Side-chain requirements of a nanobody modelled against LeuO

The starting design was a 120-residue nanobody (VHH), modelled with its three complementarity-determining regions (CDRs) and part of its framework against a largely helical stretch of LeuO, an HTH-type transcriptional regulator of Enterobacteriaceae. All structures and all differences in binding described here were computed, not measured. Numbering is sequential along each chain and follows no antibody scheme.

Target sequence: MAKLYELKKFDLNLLVVFECIYQHLSISQAARTLFITPSAVSQSLQRLRNQLNDPLFIRSGKGMSPTTLAVNLHRHLEKKPQPAGADD

Starting design: DVQLVESGGGLVQPGGSLRLSCAASGFTFSIYSMGWFRQAPGKEREFIGSINLGDGRTFYAVSEKGRFTISRDNSKNTLYLQMNSLRPEDTAVYYCAALDRRGWKWRTYWGQGTLVTVSS

Predicted structure:
């Protein structure tokens, strides 16, 4: 996706917060894991939502579920975030 | 491996001040953040605040109302917690913690804790 490629030009801390939210599916647990506040996590998520024009996580009965874009972003990050060839 | 050793705890009167130190050794270059937590008897461990080692940003729990200040001495790998205007409800075991970033995964290292007692 063109928007995912553009994310490499932005603050990598947003992607760190995103991945933590993805793994916990919880704003509060991501905040505890990252040693920051739930407000800081929510602000980072909102900035990423604005950049990607996608909610990334939506409410479900037990908490939150990732959108299709969030699943694809997670798979991209999980494989190899910046392999040596990508730095060329 | 990373080892964290807290010091500076003790008995202090209400309204007093105390500075806690956390000496880090075995430090890896992947440490992302360091922070302070506390656990009072019968309560869950509570986040106090942290400092990001990359950009120096600090984060504090809203309930602290500016009584606590986190600082760091990069040359000594030492984290500090300055606590002012102490109250009996601040009595707890205080823990230093370090957040290690391994790719997109996280590992937390904990110290053994230092007891702070605020007694009237």
């Amino acid at each position: 996706m063109a928007k995912l490629y553009e994310l490499k030009k932005f603050d990598l801390n947003l992607l760190v917060v995103f991945e933590c939210i993805y793994q916990h599916l919880s704003i509060s647990q991501a905040a505890r894991t990252l040693f920051i506040t739930p407000s800081a996590v929510s602000q980072s998520l909102q900035r990423l939502r604005n950049q990607l024009n996608d909610p990334l996580f939506i409410r479900s009965g037990k908490g939150m579920s990732p959108t299709t874009l969030a699943v694809n972003l997670h798979r991209h990050l999980e494989k190899k975030p910046q392999p040596a060839g990508a730095d060329d | 491996d990373v080892q964290l050793v807290e010091s500076g705890g003790g008995l202090v009167q209400p309204g007093g001040s105390l500075r806690l130190s956390c000496a880090a050794s075995g430090f890896t270059f992947s440490i992302y953040s360091m922070g302070w937590f506390r656990q009072a008897p019968g309560k869950e461990r509570e986040f106090i605040g942290s400092i990001n080692l990359g950009d120096g940003r600090t984060f504090y729990a809203v309930s602290e109302k500016g009584r606590f200040t986190i600082s760091r001495d990069n040359s000594k790998n030492t984290l500090y917690l300055q606590m002012n205007s102490l109250r009996p409800e601040d009595t707890a075991v205080y823990y230093c913690a370090a957040l290690d970033r391994r790719g997109w995964k996280w590992r937390t290292y904990w110290g053994q804790g230092t007891l702070v007692t605020v007694s009237s």

Much of the starting interface gathered around target Phe35, which was contacted by binder Ser33, Phe37, Phe47, Ser50, Ala97, Leu99 and Thr108. Beside it, binder Phe59 rested on target Ile36 and Ala40. Arg101, Trp104 and Trp106 of CDR3 met the target helix bearing Val16, and Tyr32 of CDR1 formed a hydrogen bond with target Asn13.

1. The first mutant changed Ser33 to Ala in CDR1, where the serine had lain against target Phe35. The change was of interest because it was predicted to impair binding, and it was not kept. No reliable pose emerged, so the contacts could not explain the loss. Alanine lacks only the hydroxyl of serine, which suggests that this group helped to organise the local structure.

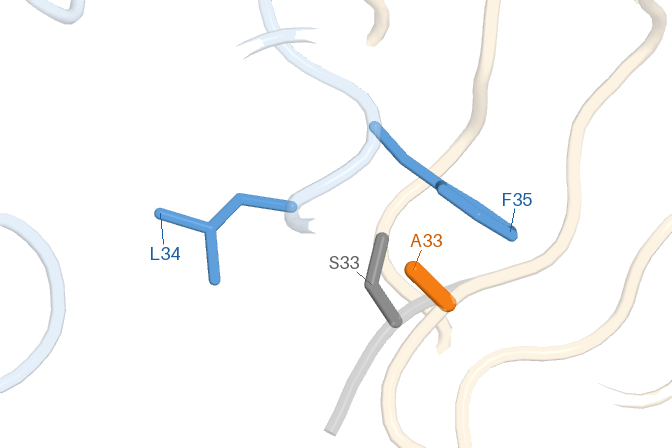
Binder Ser33 to Ala is shown beside target Leu34 and Phe35, with the old side chain in gray, the new one in orange and the target's residues in blue. Dashes in these pictures mark polar contacts in a single prediction; the text counts only contacts that most of the models share.

2. Trp106 to Ile replaced a CDR3 ring that had covered target Val16, Thr33 and Leu34. When assessed, the mutant was predicted to perform like the best design so far, which remained the starting design. Isoleucine reached the same three residues, although binder Ser33 lost its contact with target Phe35 and binder Trp104 its hydrogen bond to the backbone of target Leu77. A smaller hydrophobic side chain apparently sufficed for this patch.

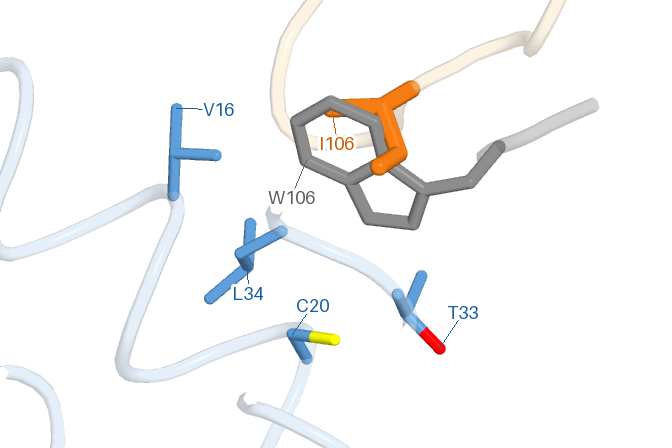
Binder Trp106 to Ile is shown with target Val16, Cys20, Thr33 and Leu34.

3. Trp106 to Met put a flexible side chain in place of the same ring over target Val16, Thr33 and Leu34. For predicted binding, the change was of little consequence, and tryptophan stayed. Methionine touched target Val16 and Leu34 but not Thr33, and the same interactions of binder Ser33 and Trp104 disappeared. Nonpolar contact again seemed to matter more than the indole itself.

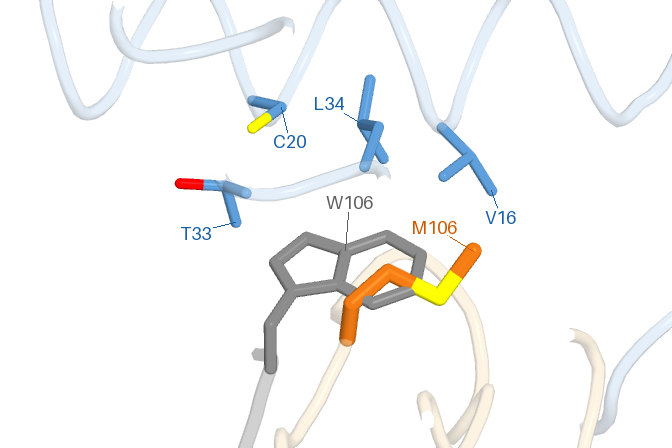
Binder Trp106 to Met is drawn against target Val16, Cys20, Thr33 and Leu34.

4. Trp106 to Phe and Thr108 to Trp were made together in CDR3, where the tryptophan had met target Val16, Thr33 and Leu34 and the threonine had bordered target Phe35. The pair merited attention because it weakened modelled binding, and it was set aside. The mutant could not be placed with confidence. Since position 106 had accepted other hydrophobic residues, crowding by Trp108 was the likelier cause, but neither change was tested alone.

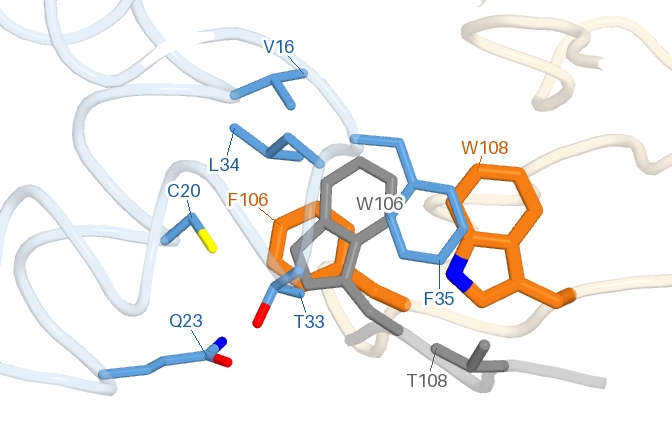
Binder Trp106 to Phe and Thr108 to Trp appear with target Val16, Cys20, Gln23, Thr33, Leu34 and Phe35.

5. Leu99 to Trp enlarged a CDR3 residue that had rested on target Leu34 and Phe35. On assessment, the mutant was predicted to fall far short of the best design so far, and leucine was retained. The complex had no dependable geometry. A broad, rigid indole probably could not fit the space that leucine occupied.

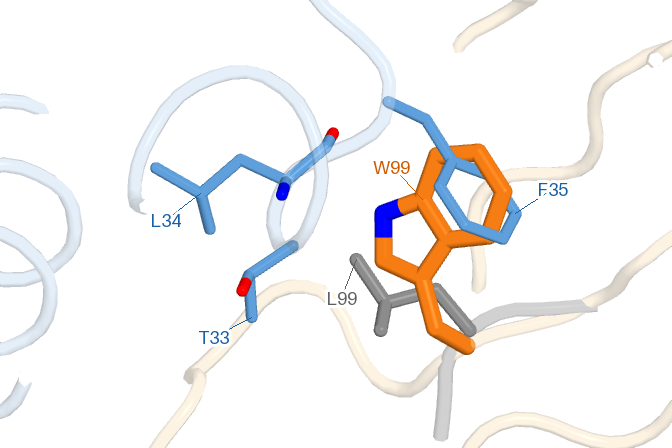
Binder Leu99 to Trp is overlaid on the earlier design's pose, beside target Thr33, Leu34 and Phe35.

6. Gly35 to Leu added a side chain at a CDR1 position that had only grazed target Phe35. For computed binding, the change was very harmful, and it was discarded. No trustworthy contacts could be read from the model. The absence of a side chain may have been what left room for the target's ring, in which case leucine would have filled the cavity.

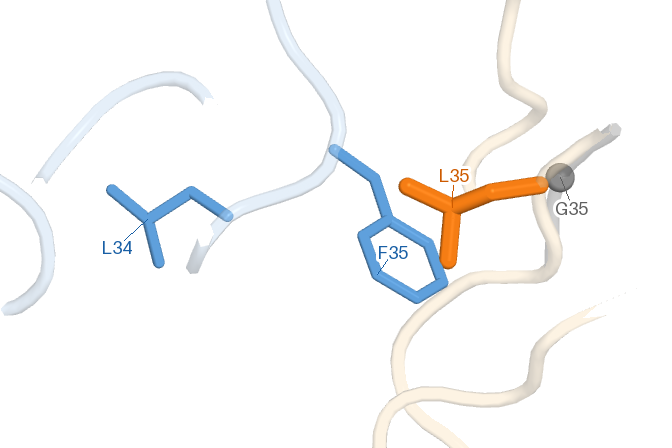
Binder Gly35 to Leu is superimposed on the earlier design's pose, with target Leu34 and Phe35.

7. Ala97 to Ile introduced a branched side chain in CDR3, where a methyl group had touched target Phe35. The change was notable because it severely impaired predicted binding, and alanine stayed. The binding mode became uncertain. As at binder position 35, a small residue probably lined the recess for the target's ring, and added bulk obstructed it despite being hydrophobic.

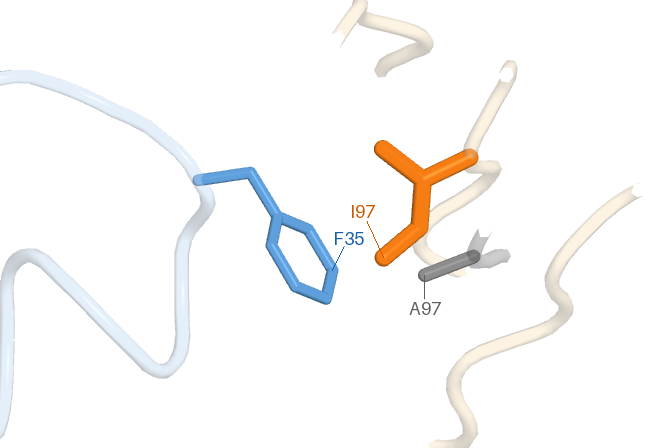
Binder Ala97 to Ile is shown next to target Phe35.

8. Leu99 to Phe exchanged the aliphatic side chain on target Leu34 and Phe35 for a single ring. Once evaluated, the mutant was expected to underperform the best design so far by a wide margin, and it was dropped. It had no convincing bound arrangement. Taken with the tryptophan mutant, this suggested that the site suited the size and branching of leucine better than a flat aromatic group.

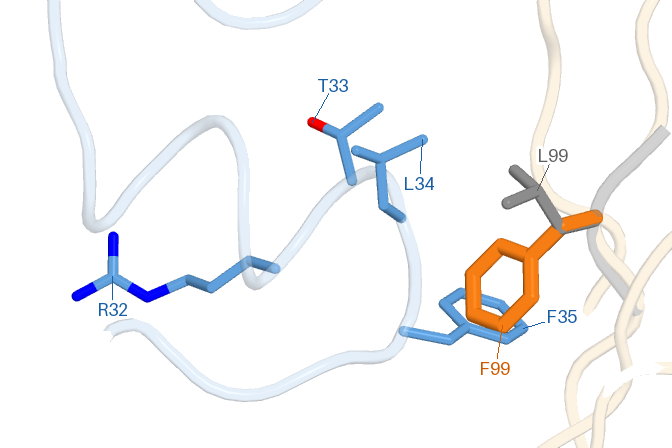
Binder Leu99 to Phe is laid onto the earlier design's pose, near target Arg32, Thr33, Leu34 and Phe35.

9. Ala98 to Tyr was combined with Leu99 to Phe in CDR3. The alanine had made only marginal contact with target Phe35, whereas the leucine had lain against both target Leu34 and Phe35. For modelled binding, the combination was strongly detrimental, and neither change was adopted. Again no pose was well defined. Phe99 alone had caused a large predicted loss, so tyrosine evidently failed to rescue it, while its own effect remained unknown.

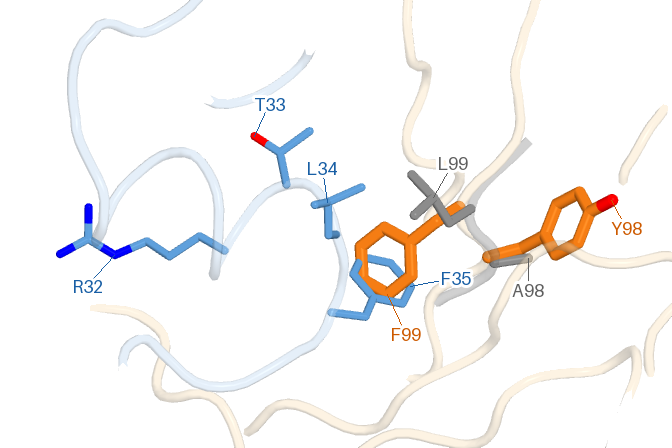
Binder Ala98 to Tyr and Leu99 to Phe are overlaid on the earlier design's pose, with target Arg32, Thr33, Leu34 and Phe35.

10. Phe59 to Ile removed a CDR2 ring that had spanned target Ile36 and Ala40. The change deserved note because it reduced predicted binding, leaving the starting design still in front. The new contacts could not be established. Isoleucine, shorter and branched near the backbone, may have been unable to cover both target residues.

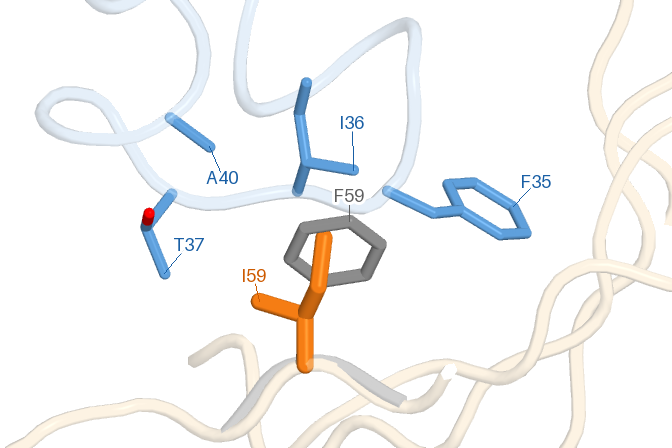
Binder Phe59 to Ile is placed on the earlier design's pose, beside target Phe35, Ile36, Thr37 and Ala40.

11. Gly54 to Ser altered a CDR2 position that had made no consistent contact with the target. When assessed, the mutant was predicted to outperform the best design so far by a large margin, and Ser54 was carried forward. The serine itself only brushed target Asn13, but binder Asn52 and Asp55 both gained hydrogen bonds to that residue. Binder Tyr32 also came to rest on target Val16, while binder Ser33 eased away from target Phe35. Serine is less flexible than glycine and may have steadied CDR2 in a shape that presented its polar groups to the asparagine's amide.

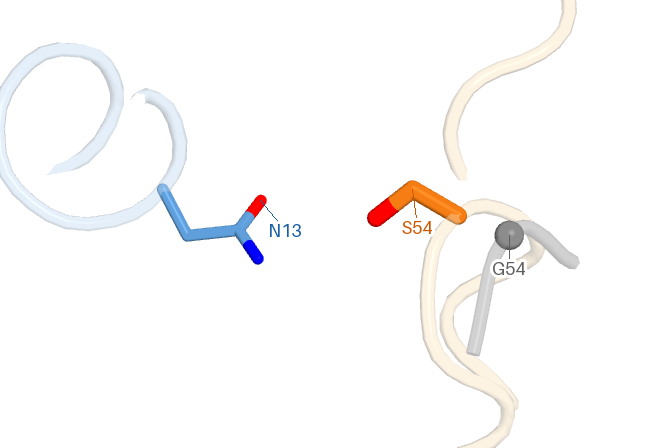
Binder Gly54 to Ser is shown with target Asn13.

12. Phe27 to Asn in CDR1 and Trp106 to Phe in CDR3 were added to the Ser54 design. Phe27 had had no lasting contact with the target, while Trp106 had covered target Val16, Thr33 and Leu34 and, in this design, hydrogen-bonded to target Gln23. For predicted binding, the pair was beneficial, and both changes were kept. Phe106 gave up the hydrogen bond but held the other three contacts and added target Cys20. Asn27 stayed off the interface, and binder Arg101 lost a contact with target Leu12. The smaller ring may have sat more snugly against the helix, although an indirect contribution from Asn27 could not be excluded.

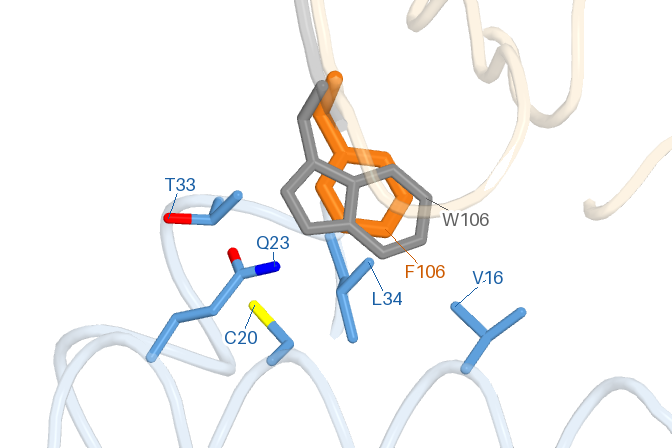
Binder Trp106 to Phe is drawn with target Val16, Cys20, Gln23, Thr33 and Leu34.

13. Asp55 to Tyr and Phe59 to Val were made together in CDR2. The aspartate had hydrogen-bonded to target Asn13, and the phenylalanine had covered target Ile36 and Ala40. The pair was informative because it impaired computed binding, and it was not retained. Tyr55 lay against target Asn13 and formed its hydrogen bond with target Asp11 instead, while Val59 reached target Ile36 but no longer Ala40. The shorter reach agreed with the earlier isoleucine result, though either change could have been responsible.

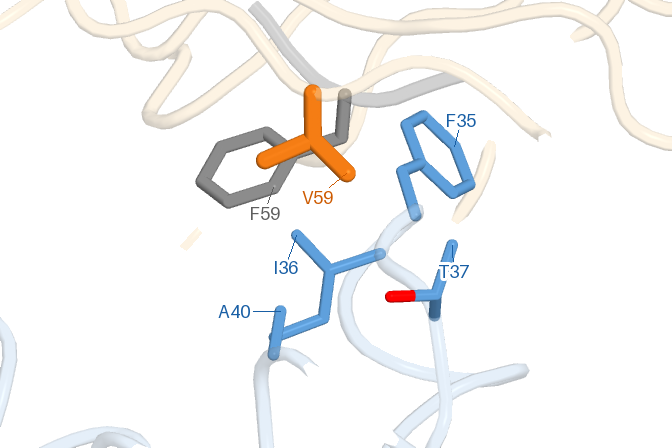
Binder Phe59 to Val is shown beside target Phe35, Ile36, Thr37 and Ala40.

14. Ser33 to Trp in CDR1 and Ala98 to Ile in CDR3 enlarged two small residues. By this stage the serine only skimmed target Leu34 and Phe35, and the alanine lightly touched the latter. On evaluation, the mutant was predicted to perform far below the best design so far and was rejected. It gave no credible pose. Overfilling around target Phe35 was a plausible cause, but the two changes could not be separated.

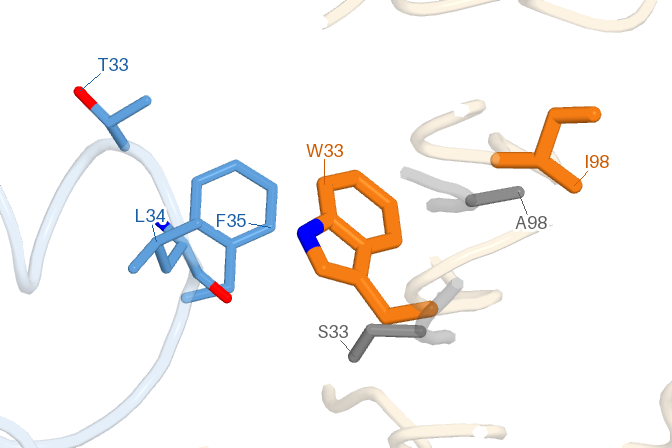
Binder Ser33 to Trp and Ala98 to Ile appear with target Thr33, Leu34 and Phe35.

15. Phe59 to Tyr added a hydroxyl to the CDR2 ring lying on target Ile36 and Ala40. For modelled binding, the change was essentially neutral, and phenylalanine remained. Tyrosine preserved both contacts. Set against the isoleucine and valine mutants, this implied that the aromatic ring was the useful feature and that the hydroxyl was merely tolerated.

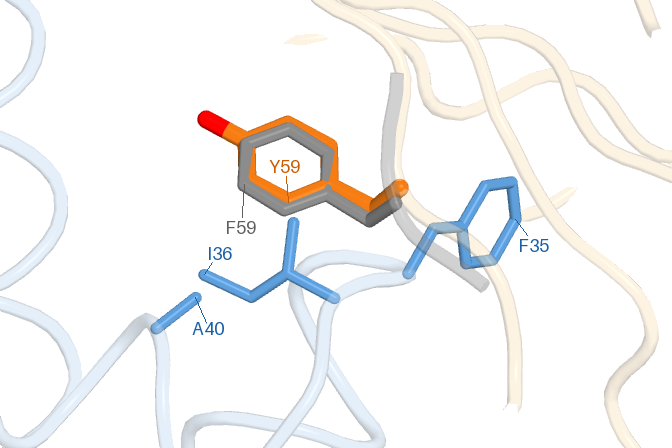
Binder Phe59 to Tyr is drawn against target Phe35, Ile36 and Ala40.

16. Ala97 to Glu and Leu99 to Asp placed two acidic residues in CDR3. Both original side chains had contacted target Phe35, and the leucine also target Leu34. The pair was worth examining because it greatly weakened predicted binding, and it was abandoned. No bound structure could be assigned reliably. Burying neighbouring carboxylates against nonpolar side chains would probably cost their hydration without supplying a partner, although the share of each change was unresolved.

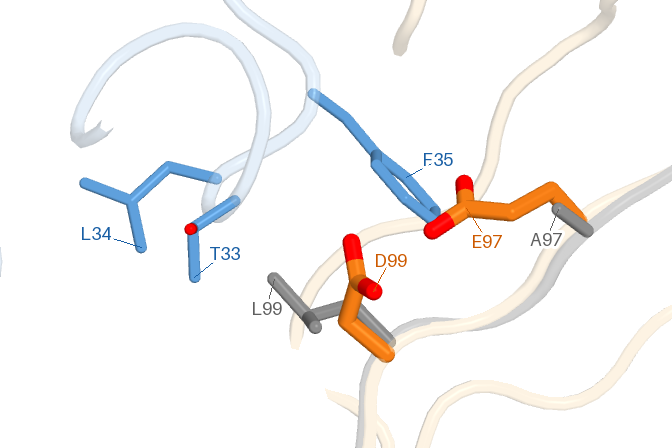
Binder Ala97 to Glu and Leu99 to Asp are superimposed on the earlier design's pose, with target Thr33, Leu34 and Phe35.

17. Arg101 to Val replaced a long, charged CDR3 side chain that had leaned on target Val16. When assessed, the mutant was predicted to outperform the best design so far, and the change was kept. Valine maintained that contact, while binder Phe106 traded its contact with target Val16 for one with target Glu19. A compact nonpolar residue may have provided the packing without the cost of immobilising and partly desolvating an arginine.

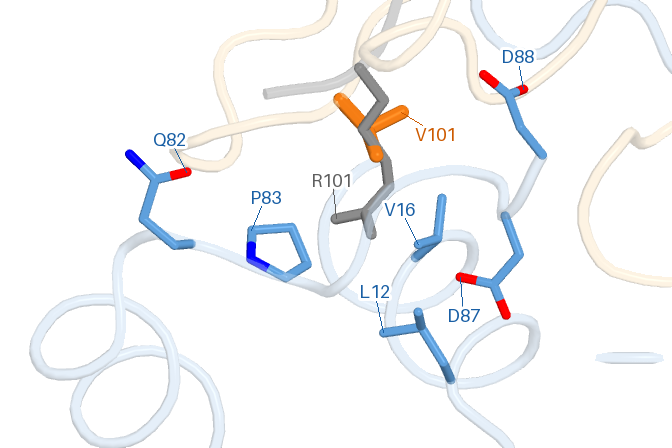
Binder Arg101 to Val is shown with target Leu12, Val16, Gln82, Pro83, Asp87 and Asp88.

The best design overall carried Phe27 to Asn, Gly54 to Ser, Arg101 to Val and Trp106 to Phe. It was predicted to bind far better than the starting design, and its interface was modelled with confidence.

Final design: DVQLVESGGGLVQPGGSLRLSCAASGNTFSIYSMGWFRQAPGKEREFIGSINLSDGRTFYAVSEKGRFTISRDNSKNTLYLQMNSLRPEDTAVYYCAALDVRGWKFRTYWGQGTLVTVSS

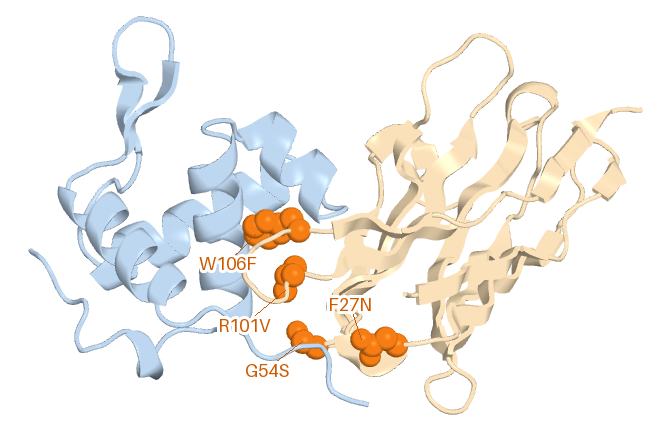
The whole final complex is shown with the target in pale blue, the binder in pale orange and the side chains that differ from the start as orange spheres.

Taken together, the predictions favored a close-fitting, largely nonpolar pocket for target Phe35, formed by binder Phe37, Phe47, Ala97, Leu99 and Thr108, with Ser50 hydrogen-bonding to the target backbone. Around this pocket they preferred the binder's Ser33, Gly35, Ala97 and Leu99 to every replacement tried. Alongside it, they favored an aromatic ring, Phe or Tyr, at binder position 59 to span target Ile36 and Ala40.

At target Asn13, the predictions favored polar partners: in the final model, binder Tyr32, Asn52, Ser54 and Asp55 all hydrogen-bonded to it. Along the helix bearing target Val16, they favored hydrophobic CDR3 residues, with valine preferred to arginine at binder position 101. Binder position 106 accepted Trp, Ile or Met, and held Phe in the best design. Binder Trp104 covered target Leu15, Val16, Glu19 and Leu77 but was never varied. Nor was binder Arg57, whose positive charge lay close to that of target Arg47.

The predictions weighed against short aliphatic residues at binder position 59 and, most heavily, against added bulk or a pair of acidic side chains in the pocket that received target Phe35.